Target, demethylmenaquinone methyltransferase: MKLHDRLFQATGMPDKSWWHALWPDPDGIVGELRIESGMTVVDLGCGDGYFTAAIARRLGPGRVIGLDLDPAMLEQAKAACDGNSNCDWLLGDAMELSRLIDSPVDYVWMANTFHGVPDKTALSKEVAAVLLPAARFAIVNWYPITREETLVLGQPRGPRTELRMSTEDTRAVVEPAGFRLERLVELPPYHYGAIFEKT

Starting nanobody: QVQLVESGGGLVQAGGSLRLSCAASGSTSNVVTKGWYRQAPGKQRELVATINKQGEIYYADSVKGRFTISRDNAKNTVYLQMNSLKPEDTAVYYCRHLLIYNPQVYYYWGQGTQVTVSS

This is the structural model for those sequences.
């Protein structure tokens, strides 16, 4: 099995410009998903740090831990977060999250990578293992819209249609891992945020 | 609810042109993408062209350069100008609107209009 067939490389971010066209205000999106000042947050599959930087700005005295399997992505994420002193970085596989995080955290954030996870419930159990009681797991996912209909800068973007998940599909694989769906948030034009609470 | 009514289909000789119209009624504020699809006998329904809220357009490779999607937001109408028609363009053409009402995605389809291109 080649490295690029692993979970996070299949969902990597090849072109930064269309993320910024899709969501010019990442701080607003982070705010919609109930990240609060003072929290310790894991950005699981952080990619180039697009959301990592916005999370860091919101946390004040809190901290964000950016985790990605790809060292080139982490270098970009570090650059994106330059000027924020509250970012930590882990190179690792999200499926080993409970071995990588020593102290429980307040919040796990996973944007645009969950759809590509082969065993989504197993990943969610790793997330539960690192969360404090009643803490949150948030997933930003594409609505189950065909790829040809999710245009950004005039081109179809995002994962193949068959990898896309309804909110019900996401709920069905996460809740068995010890979560309860707390809130669903629309993130225009093509995404939702699902906030789960650890039970 | 959104209701979609297509018009403009018919019989045309190869090399000819047709213009399809899709008039929408009902609440359209949550429409994300409008599109044209077609289904030839014995084949699966396929995307022809889409236009999103921002006006970005996508065409299937088989129709690029020959078909043009456009819209008139004041009339709640989307159009498909079909030029240089070929027999393989023969199909029922469907208008579709894609809507998001959090947390659900909805697809509304027209009844379809037949396009027949004779050689």
């Amino acid at each position: 099995m080649k490295l690029h067939d692993r979970l996070f490389q299949a969902t990597g971010m090849p072109d930064k410009s269309w993320w910024h066209a899709l969501w010019p205000d990442p701080d607003g999106i982070v705010g919609e998903l109930r990240i609060e000042s003072g929290m310790t947050v894991v950005d699981l599959g952080c990619g180039d740090g697009y959301f990592t930087a916005a999370i860091a700005r919101r946390l004040g005295p809190g901290r964000v831990i950016g985790l990605d399997l790809d060292p080139a992505m982490l270098e970009q994420a570090k650059a994106a977060c330059d000027g924020n002193s509250n970012c930590d970085w882990l190179l690792g596989d999200a499926m080993e999250l409970s071995r990588l995080i020593d102290s429980p955290v307040d919040y796990v954030w996973m944007a645009n990578t969950f759809h590509g996870v082969p065993d989504k419930t197993a990943l969610s159990k790793e997330v539960a293992a690192v969360l404090l009681p009643a803490a949150r797991f948030a997933i930003v996912n594409w609505y189950p819209i065909t790829r040809e209909e999710t245009l950004v800068l005039g081109q179809p973007r995002g994962p193949r249609t068959e990898l896309r998940m309804s909110t019900e599909d996401t709920r069905a694989v996460v809740e068995p891992a010890g979560f309860r769906l707390e809130r669903l948030v629309e993130l225009p034009p093509y995404h939702y945020g699902a906030i789960f609470e650890k039970t | 609810q959104v209701q979609l009514v297509e018009s403009g289909g018919g019989l045309v000789q190869a090399g000819g042109s047709l213009r399809l119209s899709c008039a929408a009624s009902g609440s359209t504020s949550n429409v994300v993408t409008k599109g044209w699809y077609r289904q030839a006998p014995g084949k699966q329904r396929e995307l022809v062209a889409t236009i999103n809220k921002q006006g970005e357009i996508y065409y299937a490779d088989s129709v690029k350069g020959r078909f043009t999607i456009s819209r008139d937001n004041a009339k709640n109408t989307v159009y498909l100008q079909m030029n240089s028609l070929k027999p393989e363009d023969t199909a029922v053409y469907y208008c579709r609107h894609l809507l998001i009402y959090n947390p659900q995605v909805y697809y509304y389809w027209g009844q379809g209009t037949q396009v027949t291109v004779s050689s």

The site combined a target loop (Y143 to T146), the helical glutamates E148 and E149, and a loop running from L151 to P156. Nearby lay T167, the strand residues L184, E186 and Y192, and the loop residue Y190. The nanobody's CDR3 covered the target's Y143 to I145 and reached L184 and E186, while CDR2 lay along L151 to P156. Binder residues Y37 and R96 held the target's E149 through a hydrogen bond and a salt bridge.

All structures and outcomes here came from computation, with nothing measured. Numbering is sequential along each chain, not by an antibody scheme, and edits always refer to the binder.

## Variant 1: T50A/V105A

T50A/V105A gave a predicted loss against the starting design. Binder T50 had grazed the target's E148, E149 and L151, and V105 had packed against Y143, P144 and I145. Alanine offers less surface at both places, but the variant had no reliable pose to show which mattered.

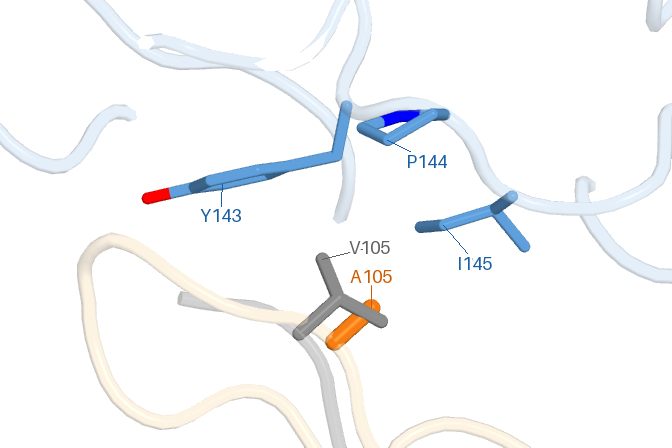
V105A beside target Y143, P144 and I145, with the old side chain gray, the new one orange and the target blue. These views use one predicted model apiece and draw its polar contacts as dashes; the text goes by what most predictions agree on, which may be fewer bonds.

## Variant 2: Y107P

Y107P also brought a predicted loss. The CDR3 tyrosine had hydrogen-bonded to the backbone of target P144. Proline cannot donate a hydrogen bond and restricts the backbone, either of which might explain why no convincing complex emerged.

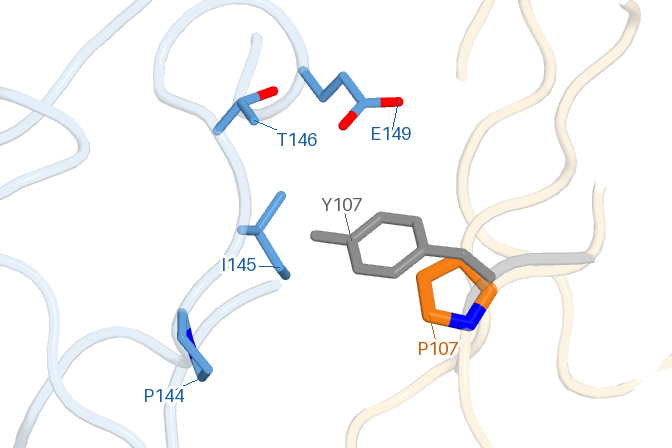
Y107P, laid onto the earlier design's pose, near target P144, I145, T146 and E149.

## Variant 3: P103A

P103A produced a large predicted gain and became the working design. The CDR3 proline had rested on target T167 and L184. Alanine kept the L184 contact and added a backbone hydrogen bond to E186, plausibly because it has the amide hydrogen that proline lacks. Binder N102 traded its earlier contacts for its own backbone bond to E186, and Q104 bonded to target T167.

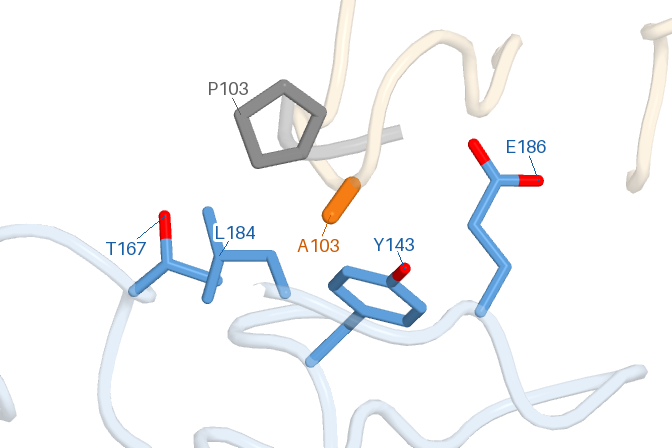
P103A among target Y143, T167, L184 and E186.

## Variant 4: N102W/V105L

N102W/V105L left the prediction essentially unchanged and was not kept. Tryptophan preserved the bond to target E186, which ran through the binder's backbone. Leucine packed on target P144 and I145, where valine had covered Y143 and P144. A few contacts appeared elsewhere, without net benefit.

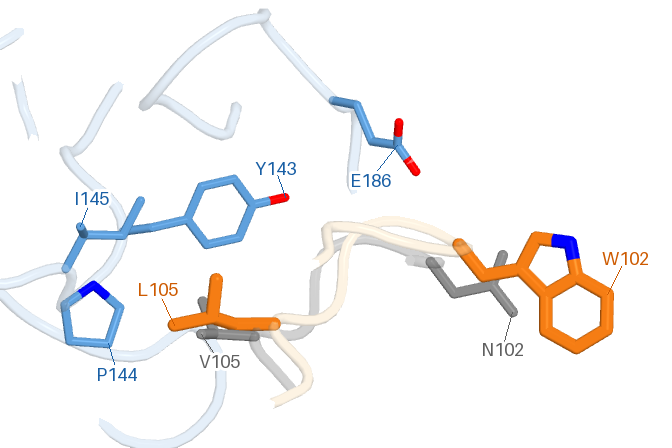
N102W/V105L with target Y143, P144, I145 and E186.

## Variant 5: S29F/A103P

A large predicted loss followed S29F/A103P, and no pose could be trusted. Restoring proline removed the amide hydrogen that probably bonded to target E186. Binder S29, in CDR1, had made no stable contact, though a bulky phenylalanine there may have added to the cost.

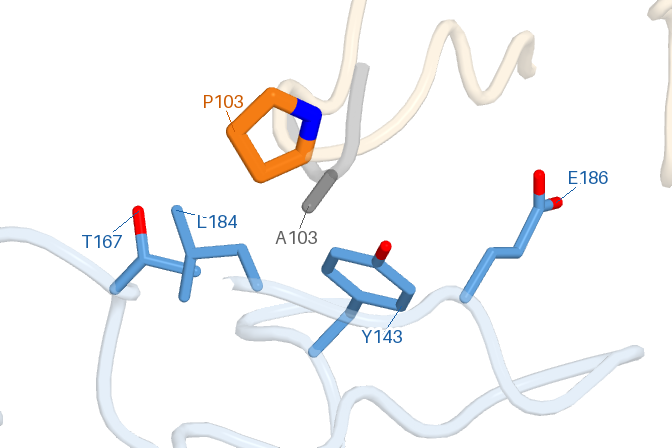
A103P near target Y143, T167, L184 and E186.

## Variant 6: I57T

I57T made no appreciable predicted difference and was set aside. The CDR2 isoleucine had only brushed target L151, and threonine brushed L151 and G154. So marginal a position apparently accepted either polarity.

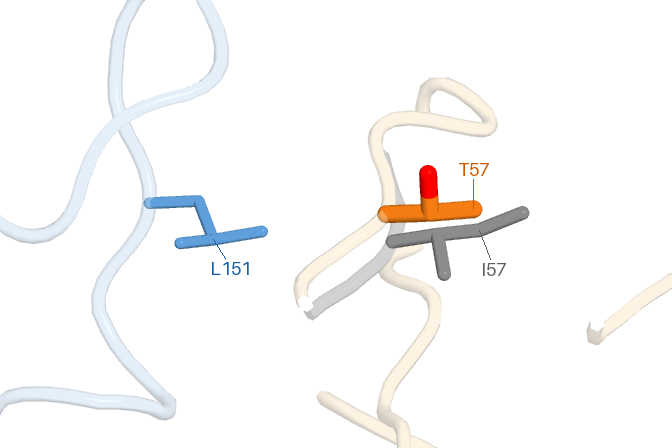
I57T next to target L151.

## Variant 7: R96Q/L98H

With R96Q/L98H came a large predicted loss and no dependable pose. Neutral glutamine could not reproduce the salt bridge to target E149, and histidine put a polar ring where leucine had packed against target I145. Either CDR3 edit could have been responsible.

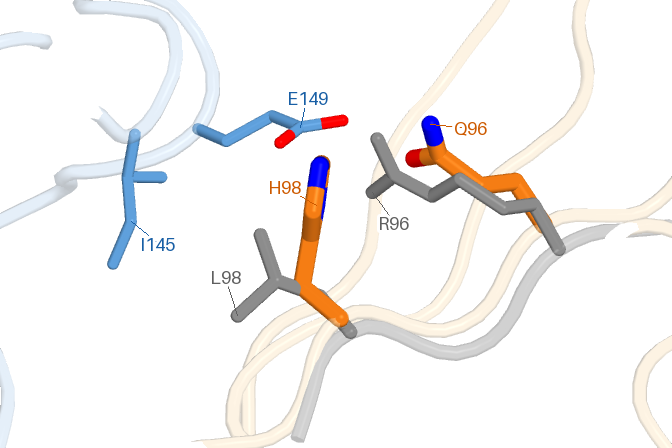
R96Q/L98H facing target I145 and E149.

## Variant 8: T33K/I100V

T33K/I100V suffered a large predicted loss. Binder T33 had lightly touched target E149, and I100 had packed on Y143. Lysine might seem a natural partner for glutamate, but it may have crowded the binder's R96, while valine shortened a packing side chain. Without a credible pose, neither explanation could be checked.

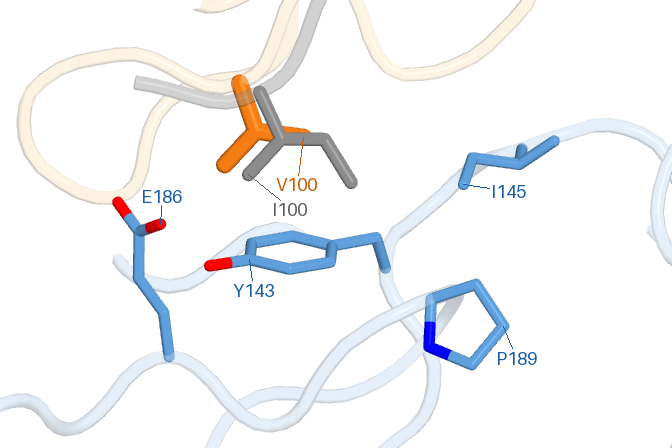
I100V with target Y143, I145, E186 and P189.

## Variant 9: T33R/N52L

The predicted loss from T33R/N52L was large, again with no settled pose. Arginine put another long, positive side chain near target E149, and leucine removed the group through which binder N52 had hydrogen-bonded to target Y190. Their effects could not be separated.

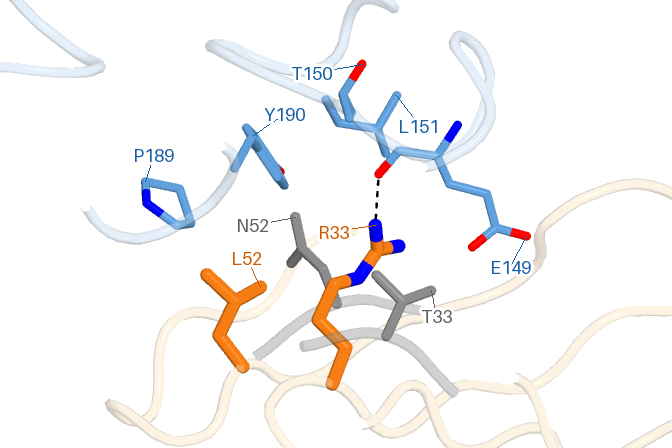
T33R/N52L near target E149, T150, L151, P189 and Y190.

## Variant 10: N30R/I57T

N30R/I57T earned a predicted gain, and both edits entered the working design. In CDR1, N30 had made no lasting contact, whereas arginine reached target E186 and formed a salt bridge. T57 remained peripheral, and packing appeared between binder T33 and target E149 and between binder E56 and target L153. Since I57T alone had been neutral, the new charge pair was the likely source.

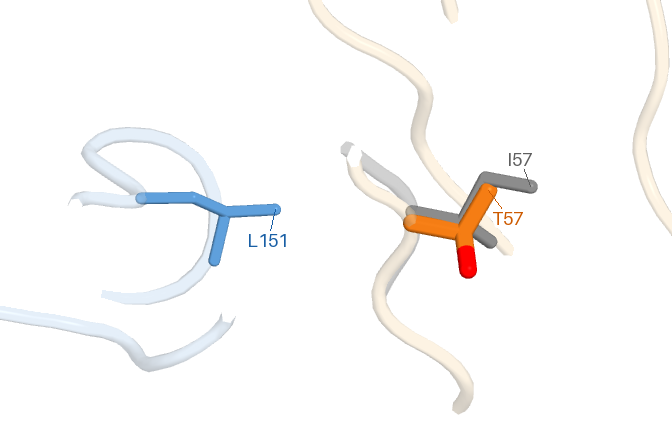
I57T alongside target L151.

## Variant 11: E56P/Y101L

E56P/Y101L led to a large predicted loss. In CDR2, E56 had packed along target L151, L153 and G154 and hydrogen-bonded to the backbone of the last two. Proline lost those bonds and only skimmed L151 and G154. Position 101 barely reached target E186 with either side chain, so suspicion fell on the proline.

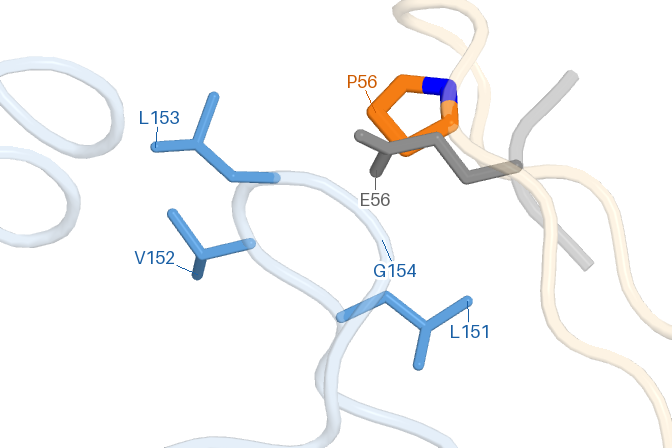
E56P against target L151, V152, L153 and G154.

## Variant 12: T33I/Y107R

T33I/Y107R yielded a predicted gain, and the pair was carried forward. Isoleucine gave up threonine's hydrogen bond to target E149 but packed on both E149 and I145, suggesting that a compact nonpolar group suited this spot. Arginine kept the bond that tyrosine had made to the backbone of target P144. Binder V32 lost its packing on target Y190. Neither edit was tried alone, so the credit belonged to the pair.

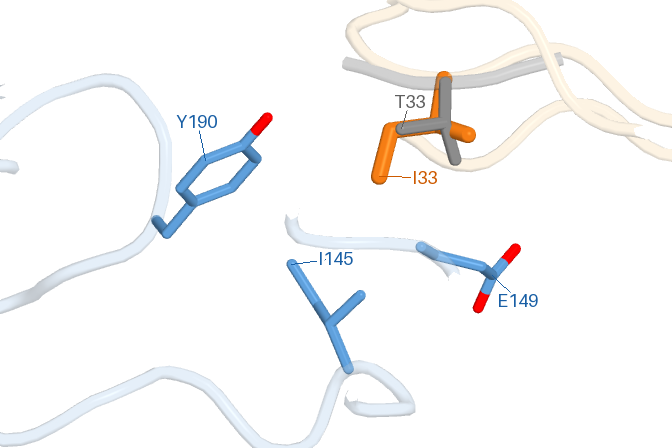
T33I with target I145, E149 and Y190.

## Variant 13: Y101R

The prediction held steady with Y101R, which was not adopted. Like tyrosine, arginine made only glancing contact with target E186. Unlike R30 it formed no salt bridge, so placing an opposite charge nearby was evidently not enough.

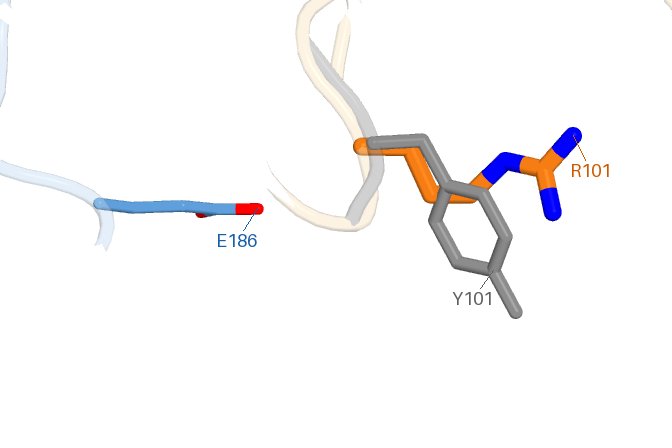
Y101R near target E186.

## Variant 14: L98W/I100S

L98W/I100S caused a large predicted loss and left the pose uncertain. Binder L98 had packed on target I145, and I100 on Y143 and E186. Tryptophan may have been too bulky for the first place, or serine too small and polar for the second.

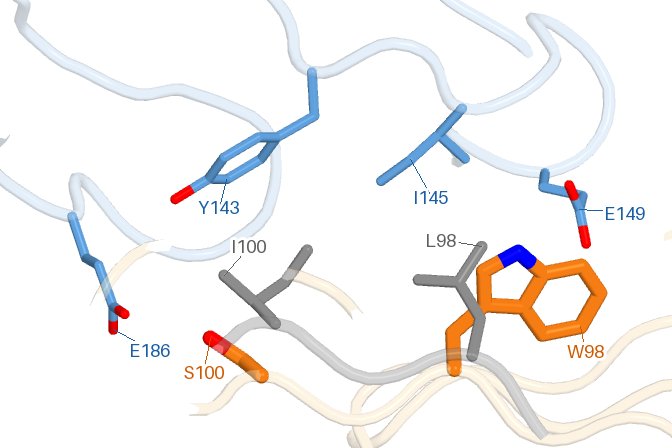
L98W/I100S, laid onto the earlier design's pose, with target Y143, I145, E149 and E186.

## Variant 15: I100V

I100V alone was neutral in the prediction, and isoleucine stayed. Valine still packed against target Y143 and E186. This pointed to T33K as the likelier problem in variant 8, although the working design had changed since then.

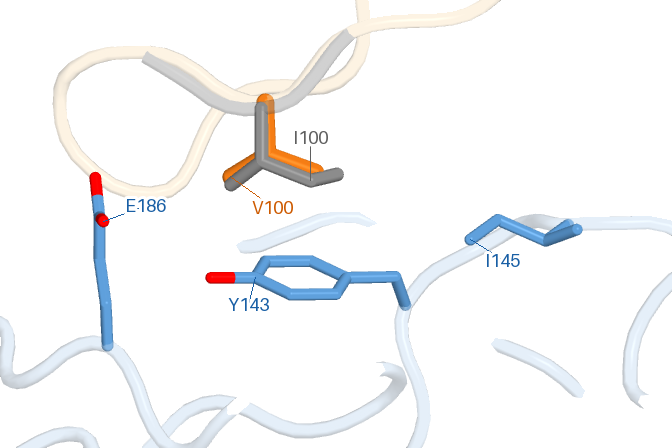
I100V beside target Y143, I145 and E186.

## Variant 16: N52V/T57I

N52V/T57I showed a predicted loss. Valine exchanged asparagine's hydrogen bond to target Y190 for packing on L151, and new contacts with target V152 and T167 elsewhere did not compensate. Position 57 stayed marginal and had earlier tolerated both residues, which implicated N52V.

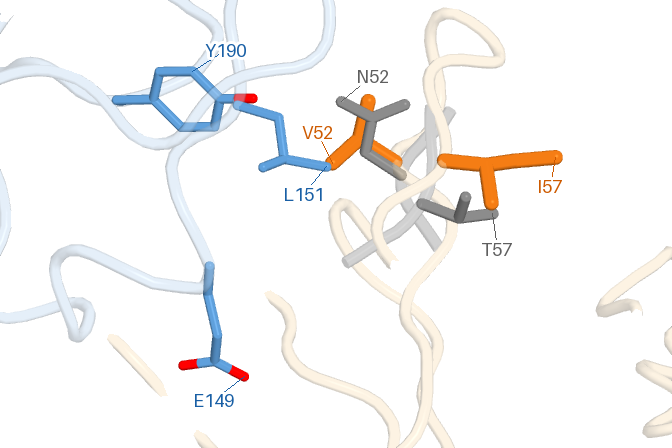
N52V/T57I near target E149, L151 and Y190.

## Variant 17: A103V

A103V brought neither predicted gain nor loss, so alanine remained. Valine packed more widely, against target Y143, L184, V185, E186 and Y192, but the backbone bond to E186 disappeared, as did the bond from binder N52 to target Y190. The extra packing may simply have offset those losses.

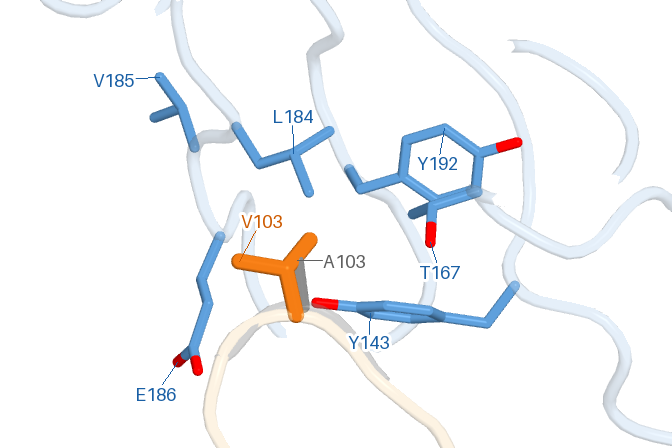
A103V among target Y143, T167, L184, V185, E186 and Y192.

## Variant 18: Y101L

Y101L scarcely moved the prediction and was not retained. Leucine, like tyrosine, just grazed target E186. Its neutrality here strengthened the inference that E56P had caused the loss in variant 11.

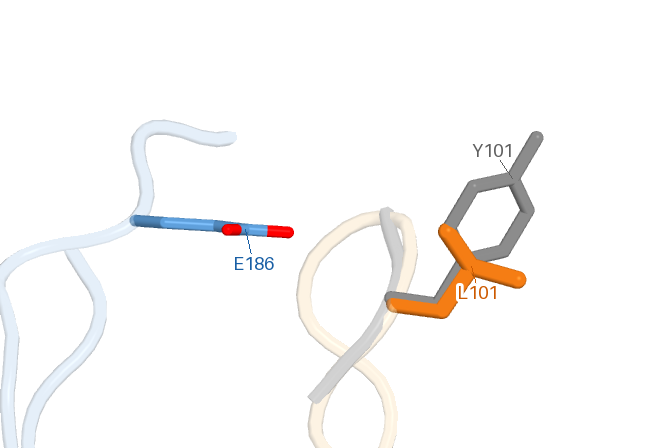
Y101L next to target E186.

## The final design

The best design was variant 12, carrying N30R/T33I/I57T/P103A/Y107R. It showed a large predicted gain over the start and a confidently modelled interface.

Final nanobody: QVQLVESGGGLVQAGGSLRLSCAASGSTSRVVIKGWYRQAPGKQRELVATINKQGETYYADSVKGRFTISRDNAKNTVYLQMNSLKPEDTAVYYCRHLLIYNAQVYRYWGQGTQVTVSS

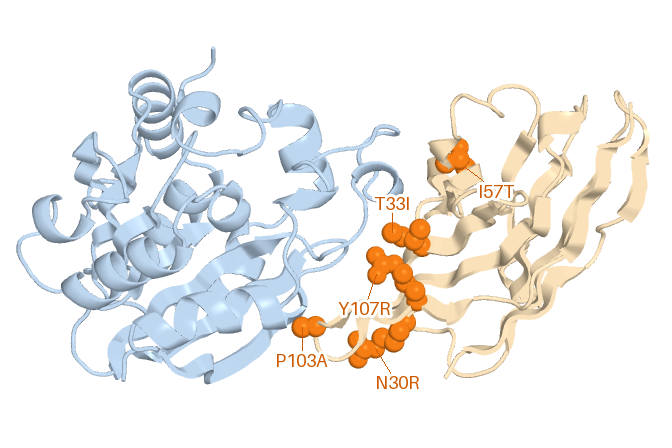
The whole final complex, with the target pale blue, the binder pale orange and side chains that differ from the start as orange spheres.

The predictions favored a binder that engaged the target's E149 and E186 together. Binder R96 and Y37 held E149, while E186 took a salt bridge from R30 and hydrogen bonds from the backbone at 102 and 103. Alanine at 103 gave the clearest single improvement, and valine did about as well.

Around target Y143 to I145, the favored side chains were nonpolar and moderately sized: isoleucine at binder 33, leucine at 98, isoleucine or valine at 100, and valine or leucine at 105. Position 107 did best with a hydrogen-bond donor for the backbone of target P144. In CDR2, the models favored E56 against the backbone of target L153 and G154 and a polar N52 near Y190, with Y58 packing on E148, L151 and P156. Binder positions 57 and 101 were permissive.

The predictions argued against proline at binder 56, 103 or 107. Less certainly, because these edits came in pairs, they also disfavored long positive side chains at 33, nonpolar ones at 52, loss of the charge at 96, and marked changes of size or polarity at 98 and 100.